# Redesigning a three-helix minibinder against a lizard C-type lectin domain-containing protein

The target was a C-type lectin domain-containing protein from Lacertinae, a group of lizards; the chain used may be one domain of it. Proteins with this fold often recognize sugars, though many bind other partners. The binder was a minibinder, a single small chain of 65 residues.

Target sequence: MMPRPWFSPGRTFQDQKGDCRTPYLVSQKMGFVTYFSLCLLGILVSSPAKATCPNGWLENQGNCYAYIEKMMTWADAEVDCQSYGRGVHLASILNQKECSIVAKYILAQQKTRTDVWIGLYDPLQNRKWKWADNSPFNFASWNANQPGLFVPVANKFCVELREQKDFEKWDAVTCKEKNAFVCKQSP

Starting design: MSFEDFPSVENPEAARFVLELYERMIRRFIETGRYSRAEARQGALEWLSEQHPELAAEVRRREAA

Predicted structure:
Amino acid sequence: MMPRPWFSPGRTFQDQKGDCRTPYLVSQKMGFVTYFSLCLLGILVSSPAKATCPNGWLENQGNCYAYIEKMMTWADAEVDCQSYGRGVHLASILNQKECSIVAKYILAQQKTRTDVWIGLYDPLQNRKWKWADNSPFNFASWNANQPGLFVPVANKFCVELREQKDFEKWDAVTCKEKNAFVCKQSP
Amino acid sequence: MSFEDFPSVENPEAARFVLELYERMIRRFIETGRYSRAEARQGALEWLSEQHPELAAEVRRREAA
């Protein structure tokens, strides 16, 4: 019962050169002639330029999403998202279609009903909302009377998706609240 | 870097929140084993420059000293 990764785990000869390694996934039974011909033609496969999402992540329109059911403050959640890889942050939601898709994804994934962090916050505490991934802020789905139009709301500098609104609507709340969260990776 | 003294920033409370994020990112990036200390700091500082330019300028100045 040997894990025999001799078919190139450290068999770095061909892998480290990084040439025509894509056909490695096609079939191991192809003959050398066929294999070399596919490489020499250089026109066999145009790999899609899209990013491949990590296992278990939702793919939508070139972005990858993960619902993380860890109860964290906004700051801890953002750092947790960034630890998954380059360009991963608490999710931005940039239009109505993305809003609906993320909401349905959370509904399908959530085991314990709770509100959910997204990447919108006020880093300067000057009432100017900003996405943690630096996306332009020109779409919002605020819940009724949000982000606090009539009463000055001290310390509500972070934004959550409301479970009571099926994650379609946003509330501004204190960043110290502990919520589950959605990470997003953009290409 | 110490988070105590940022007298040049307009809102010290906001700056402290974002500085804590910056420092946690560096620690977490190093803990993944994928980044050198320099790479982790560079990535976190690029993010900080986008999120809080005034604080990022101060952090750059102090790290150059």

The site was mixed in character. One target helix ran from W74 to Y84, offering W74, A75 and V79 as greasy surface and D76, E78 and D80 as negative charge. Beside it lay two loop stretches: Y121 to Q125, with an aromatic ring, a proline and a leucine, and K130 to N134, more polar and rich in exposed backbone. W6, H89, C158 and C175 filled in the edges.

The starting binder laid its first helix across much of this. Its F17 sat against W74, A75, Y121 and C175, while R24 and R28 formed salt bridges with D76 and D80. From its second helix, Q51 reached the K130 to N134 loop.

Every structure and every verdict on binding below was computed; nothing was tested at the bench. Each round changed the reference, meaning the best design so far.

## 1. E13Q/F17M/R34Y

This round edited two helix 1 residues and one loop residue of the binder, E13Q/F17M/R34Y. The modelled interaction became much weaker, and the reference stayed as it was.

In the reference, F17 filled a pocket-like cluster of W74, A75, Y121 and C175, R34 hydrogen-bonded to the backbone of S83, and E13 made only slight contact with Q125. The variant gave no reliable placement on the target, so its new contacts could not be read. Replacing an aromatic ring with flexible methionine may have hurt, but three edits came together and none can be singled out.

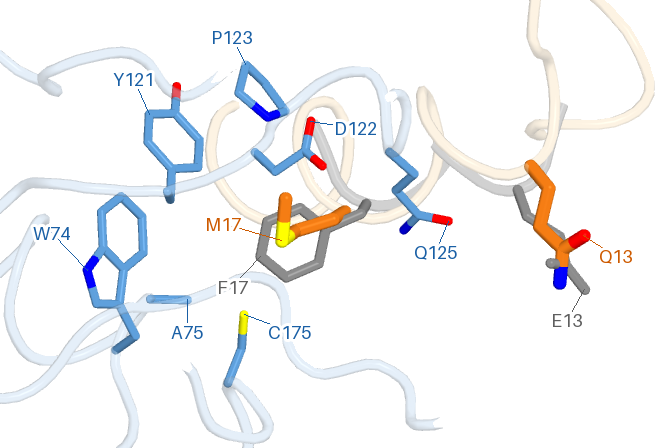
F17M and E13Q on the binder, with the old side chains in gray, the new ones in orange, and target residues including W74, Y121 and Q125 in blue. Throughout, dashed lines are the polar contacts of just the one model drawn; the description keeps to bonds found in a majority of the models.

## 2. A14D/M25R

Both edits here fell on helix 1: A14D/M25R. By the model, the variant was less likely to bind, so neither was kept.

A14 had packed against L124 and Q125; D14 kept only L124. At the other position, M25 had rested on Q82, whereas R25 hydrogen-bonded to Q82 and packed on V79. Those local gains came with losses in helix 2: W47 no longer hydrogen-bonded to the backbone of A132, E50 left N134, and Q51 lost its hydrogen bond to Y121. A charged aspartate was probably a poor neighbor for the greasy L124, though the round cannot separate the two edits.

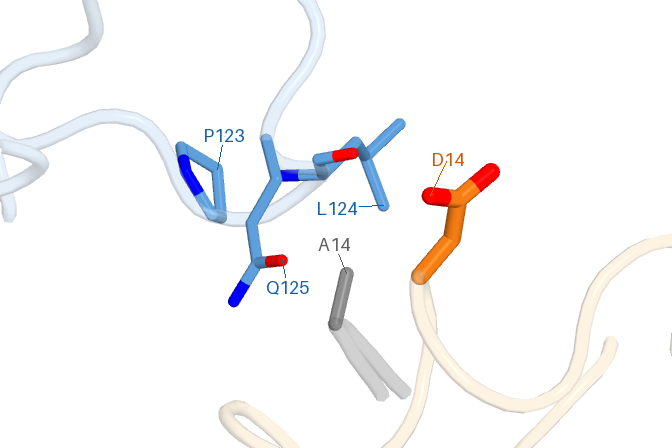
A14D on the binder, near target residues P123, L124 and Q125.

## 3. A14L/F29R/R37E

Position 14 was edited again, this time to a greasy residue, in A14L/F29R/R37E. The predicted binding weakened, and the reference was unchanged.

The old A14 touched L124 and Q125, and the old F29 packed on Q82; R37, in helix 2, had no steady contact with the target. No trustworthy arrangement emerged for the variant, so what replaced those contacts is unknown. Leucine's extra bulk at 14 may have been hard to fit, but the loss of the F29 ring is an equally open explanation.

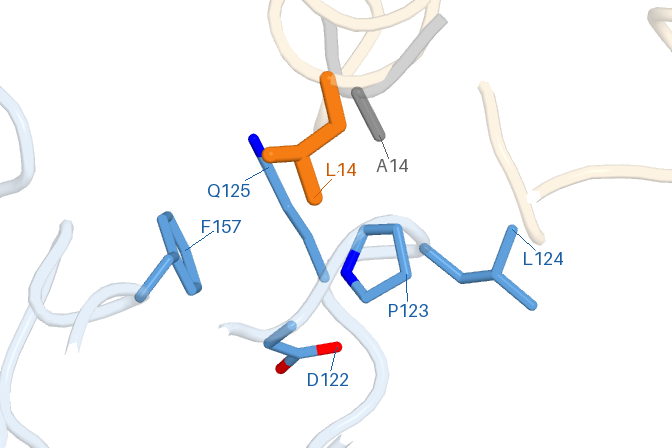
A14L laid onto the earlier design's pose, near target residues L124, Q125 and F157.

## 4. M25S

A single edit, M25S, shortened a helix 1 side chain. The modelled interaction got stronger, and S25 was carried forward into the reference.

M25 had packed on Q82. S25 hydrogen-bonded to Q82 instead and packed on W6, while the binder as a whole settled slightly differently. R24 added packing to its salt bridge with D76, but R34 gave up its hydrogen bond to the backbone of S83. With gains and losses on both sides, the contacts do not clearly explain the improvement.

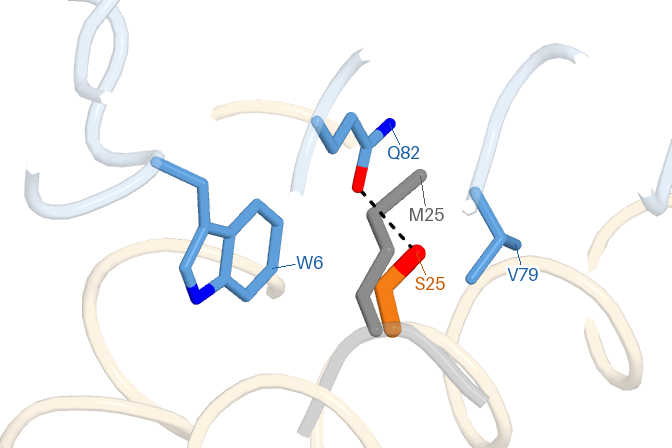
M25S on the binder, near target residues W6, V79 and Q82.

## 5. Q42V

The next edit, Q42V, swapped a polar helix 2 residue for a greasy one. Predicted binding was essentially unchanged, and Q42 stayed.

Neither Q42 nor V42 made steady contact with the target. The binder's placement moved somewhat, yet the verdict did not. The simplest inference is that this position lay too far from the interface for its polarity to matter much.

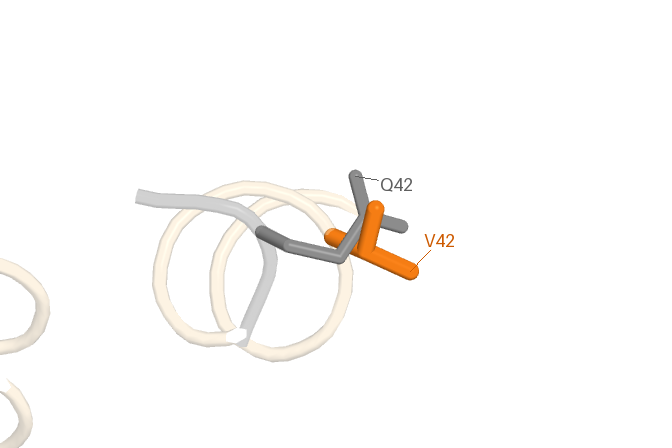
Q42V on the binder, with no target residue close enough to be drawn.

## 6. F17L/R24E/A40L

Two interface residues and one peripheral residue changed together in F17L/R24E/A40L. The variant was far less likely to bind, by the model, and all three edits were dropped.

Before the change, F17 packed on W74, A75, Y121 and C175, R24 held its salt bridge with D76, and A40 only grazed W6. Afterward the model offered no dependable placement. R24E would set a negative charge where a positive one had met the negative D76, a likely source of repulsion. Still, F17L also removed an aromatic ring, and the round does not divide the blame.

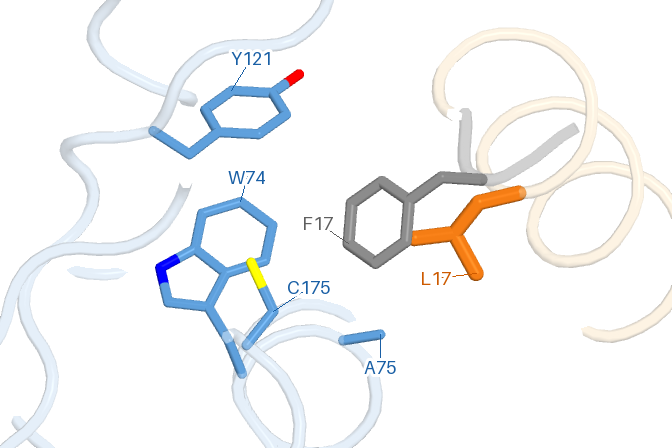
F17L laid onto the earlier design's pose, near target residues W74, A75, Y121 and C175.

## 7. I26E/H52S

This round paired a helix 1 edit with one in the loop after helix 2: I26E/H52S. The modelled interaction weakened greatly, leaving the reference in place.

I26 had made marginal contact with W6, and E26 made none that lasted. H52 had packed on L124, while the smaller S52 just reached it. Q51 also lost its hydrogen bond to the backbone of W131, although W47 gained packing on H89. Serine's small size plausibly explains the thinner contact with L124, but these changes look modest beside so large a drop, and either edit could have driven it.

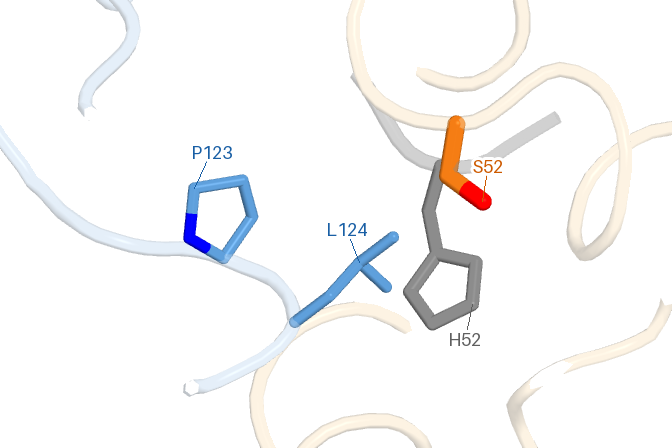
H52S on the binder, near target residues P123 and L124.

## 8. V18M/E50Q

Here one edit lengthened a greasy side chain and the other removed a charge: V18M/E50Q. The modelled interaction became much stronger, and both M18 and Q50 joined the reference.

V18 had packed on P123 alone; M18 covered Y121 as well, an extension that methionine's greater length could account for. Q50 kept the packing on N134 but lost the hydrogen bond that residue 50's backbone had made to K130. The binder shifted, W47 gained contact with E78 and H89, and R24 lost its packing on D76. Because the edits arrived together, their shares of the gain are unknown.

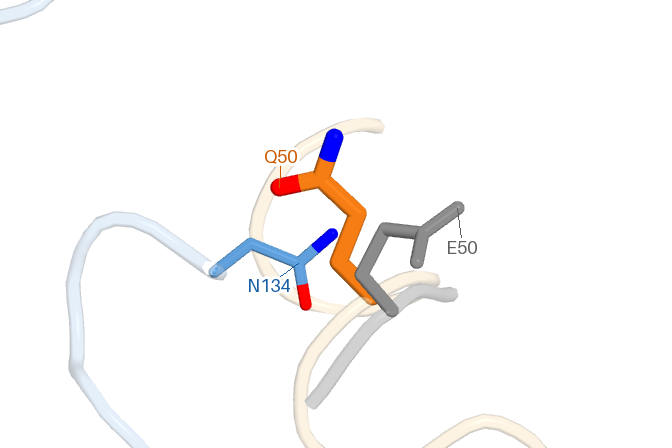
E50Q on the binder, near target residue N134.

## 9. A14L/Q50E

A14L/Q50E tried leucine at 14 again and returned position 50 to its original glutamate. Predicted binding fell sharply, and A14 and Q50 remained.

In the reference, A14 packed on L124 and Q125, and Q50 on N134. The variant had no reliable placement, so neither new side chain's contacts could be judged. Glutamate had been present in the starting design, which did have a readable interface, so it was not unworkable in every setting. Extra bulk at 14 is again a reasonable suspicion, not a demonstrated cause.

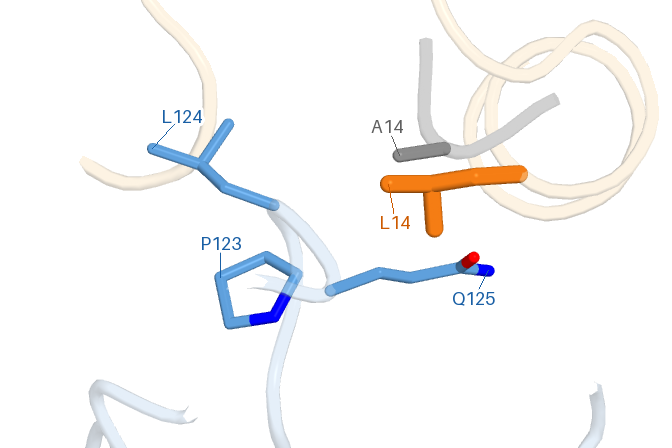
A14L on the binder, near target residues P123, L124 and Q125.

## 10. Q51R

Only one residue changed in this round, the helix 2 edit Q51R. The variant was far less likely to bind, by the model, and Q51 was retained.

Q51 had been a hub: it hydrogen-bonded to Y121 and to the backbone of W131 and A132, and packed on Y121, K130 and A132. R51 kept the hydrogen bonds to Y121 and the A132 backbone but lost the rest. Nearby, W47 let go of E78 and H89, and Q50 of N134. Arginine is larger and positively charged, and probably sat poorly beside the target's own positive K130.

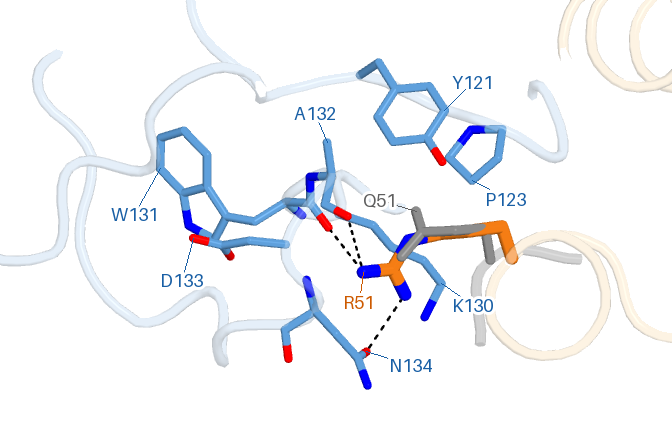
Q51R on the binder, near target residues Y121, K130, W131 and A132.

## 11. A14F

A14F put a large aromatic ring at position 14, with nothing else altered. The modelled interaction weakened greatly, so alanine stayed.

Judged by contacts alone, this might seem surprising. F14 packed on D122, P123, Q125 and F157, N11 gained packing and a hydrogen bond to Q125, and L21 reached V79. Yet the binder had moved, contact between residue 14 and L124 was gone, and F17 no longer packed on Y121. The likely reading is that the bulky ring forced a less favorable placement, with new contacts failing to repay the old.

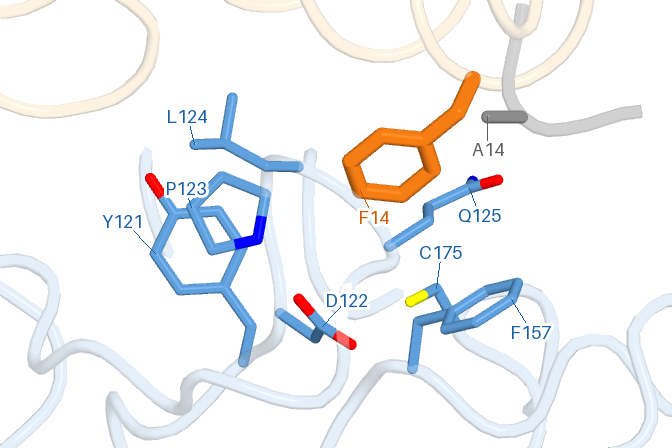
A14F on the binder, near target residues D122, P123, L124, Q125 and F157.

## 12. H52F

The loop residue facing L124 was edited alone, H52F. The model saw no meaningful difference in binding, and H52 was kept.

H52 packed on L124, and so did F52. Both side chains are flat, aromatic and of broadly similar size, which may be why one could stand in for the other.

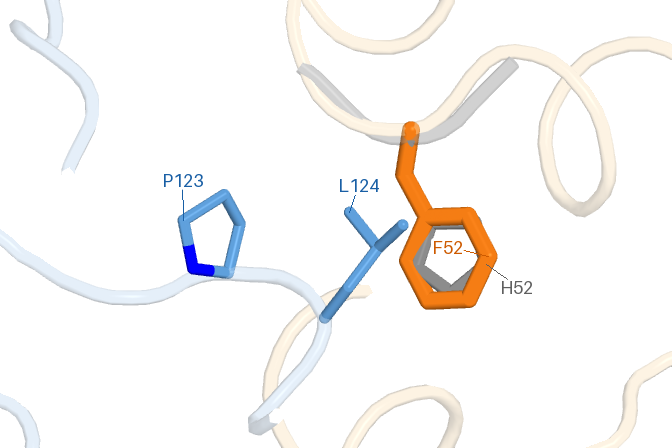
H52F on the binder, near target residues P123 and L124.

## 13. F17W/L21I/Y35F

Three fairly conservative edits were combined: F17W/L21I/Y35F. Predicted binding held level, and none was adopted.

W17 preserved all of F17's packing, on W74, A75, Y121 and C175, and added C158. I21 stayed on A75 as L21 had. Y35's faint contact with G85 and R86 disappeared in F35, R34 gained a hydrogen bond to the backbone of Y84, and S25 lost its own to Q82. Keeping an aromatic ring at 17 probably helped preserve that cluster, though small opposing effects could be hidden in the combined result.

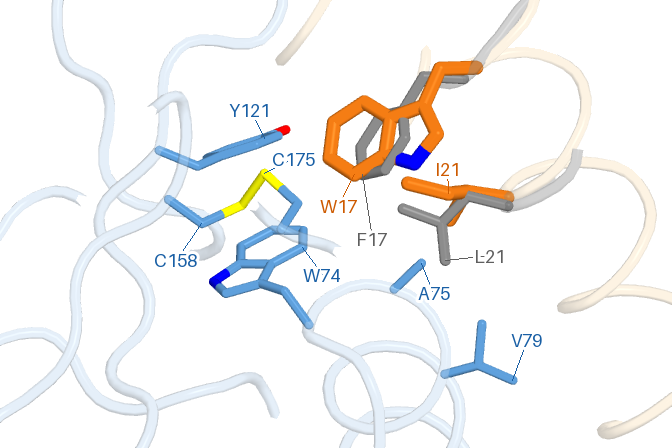
F17W and L21I on the binder, near target residues W74, A75, Y121 and C158.

## 14. L21I/R24K/E63L

L21I returned with two new partners in L21I/R24K/E63L. The modelled interaction got stronger, and I21, K24 and L63 all entered the reference.

I21 packed on W74 as well as A75, where L21 had met only A75. K24 kept the salt bridge with D76, as expected of another positive side chain, and added packing on V79. Position 63, in helix 3, had no steady target contact before or after. There were small debits: S25 lost its hydrogen bond to Q82, and E20 now sat near D76, negative beside negative. The round does not show which edit mattered most.

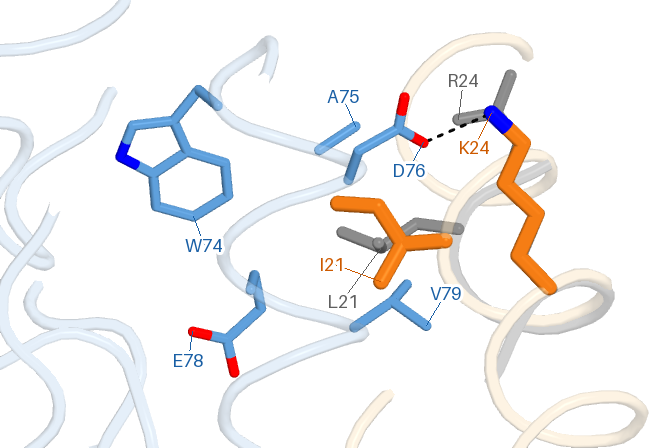
L21I and R24K on the binder, near target residues W74, A75, D76 and V79.

## 15. S25L/E46R

S25L/E46R revisited position 25 and changed a helix 2 residue that had no steady contact with the target. Binding was predicted to be about equal, and the reference kept S25 and E46.

S25 had touched V79 and Q82 only lightly. L25 packed on both more firmly, as its larger greasy side chain might suggest, while R46 stayed clear of the target. That extra packing brought no visible net benefit, though an opposing effect from E46R cannot be excluded.

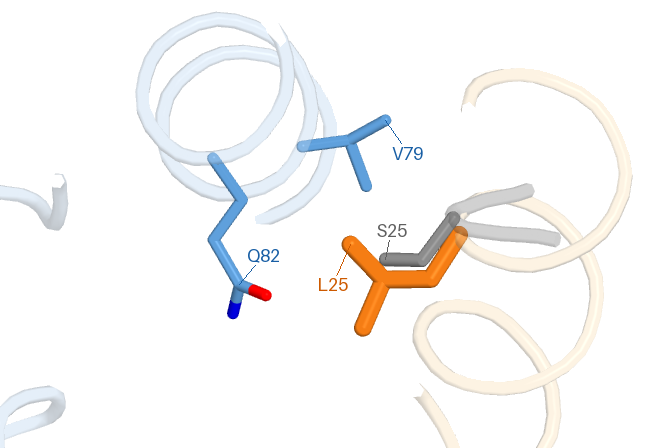
S25L on the binder, near target residues V79 and Q82.

## 16. A14N/G43V/Q51E

Positions 14 and 51 were edited together, along with a helix 2 glycine, in A14N/G43V/Q51E. The modelled interaction became much weaker, and all three edits were rejected.

N14 held on to L124 but not Q125, and V43 gained only a faint touch on R86. The greater change was at 51: E51 kept its hydrogen bond to Y121 but lost its packing on Y121, K130 and A132 and its hydrogen bonds to the backbone of W131 and A132. Q50 left N134 too. Glutamate has nearly glutamine's shape but carries a charge, so the lost amide probably mattered, although the other edits may have contributed.

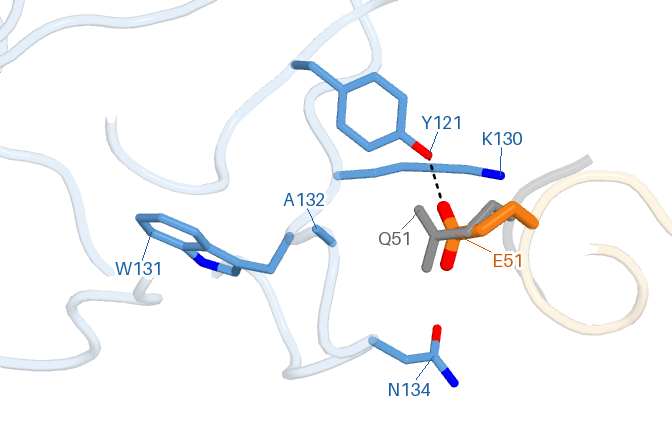
Q51E on the binder, near target residues Y121, K130, W131, A132 and N134.

## The overall best

The best design was the reference set in round 14, carrying V18M/L21I/R24K/M25S/E50Q/E63L relative to the start. The model predicted a much stronger interaction than for the starting design.

Final design: MSFEDFPSVENPEAARFMLEIYEKSIRRFIETGRYSRAEARQGALEWLSQQHPELAAEVRRRLAA

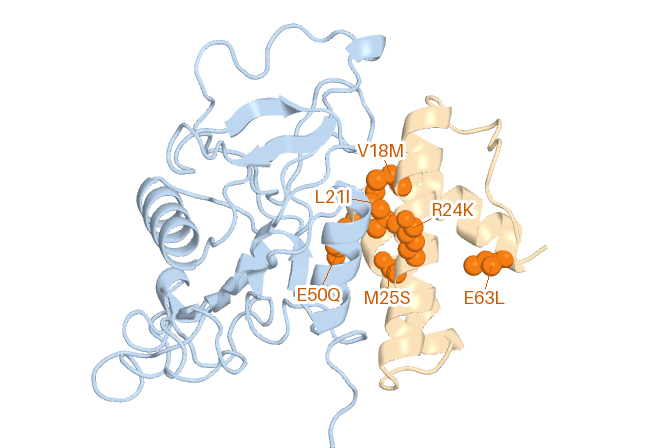
The whole final complex, with the target in pale blue, the binder in pale orange, and side chains that differ from the start as orange spheres.

## What this target wants from a binder

The predictions favored a first helix that was greasy at its center and positive toward the target's acidic helix. At 17, an aromatic ring suited W74, A75, Y121 and C175: tryptophan was tolerated in a combined round, while methionine and leucine appeared only in groups that did badly. Methionine at 18 and isoleucine at 21 extended the greasy contact, though both advanced alongside other edits. At 24, arginine and lysine each paired with D76; glutamate came only in a failed group. R28, never edited, bridged to D80.

Position 14 favored small alanine against L124 and Q125. Phenylalanine did badly there on its own, and aspartate, asparagine and leucine did badly in company.

On helix 2, Q51 was the clearest anchor. Arginine alone undid much of its network, and glutamate fared no better within a group. W47, also untested, and Q50 supported it. At 52, histidine or phenylalanine served against L124, with serine doubtful. Position 25 was more forgiving: serine improved on methionine, and leucine roughly matched serine in a paired round.

What to avoid, then, was bulk at 14, a charge at 51 and a negative charge facing D76. More contact did not reliably mean stronger predicted binding; A14F was the plainest reminder.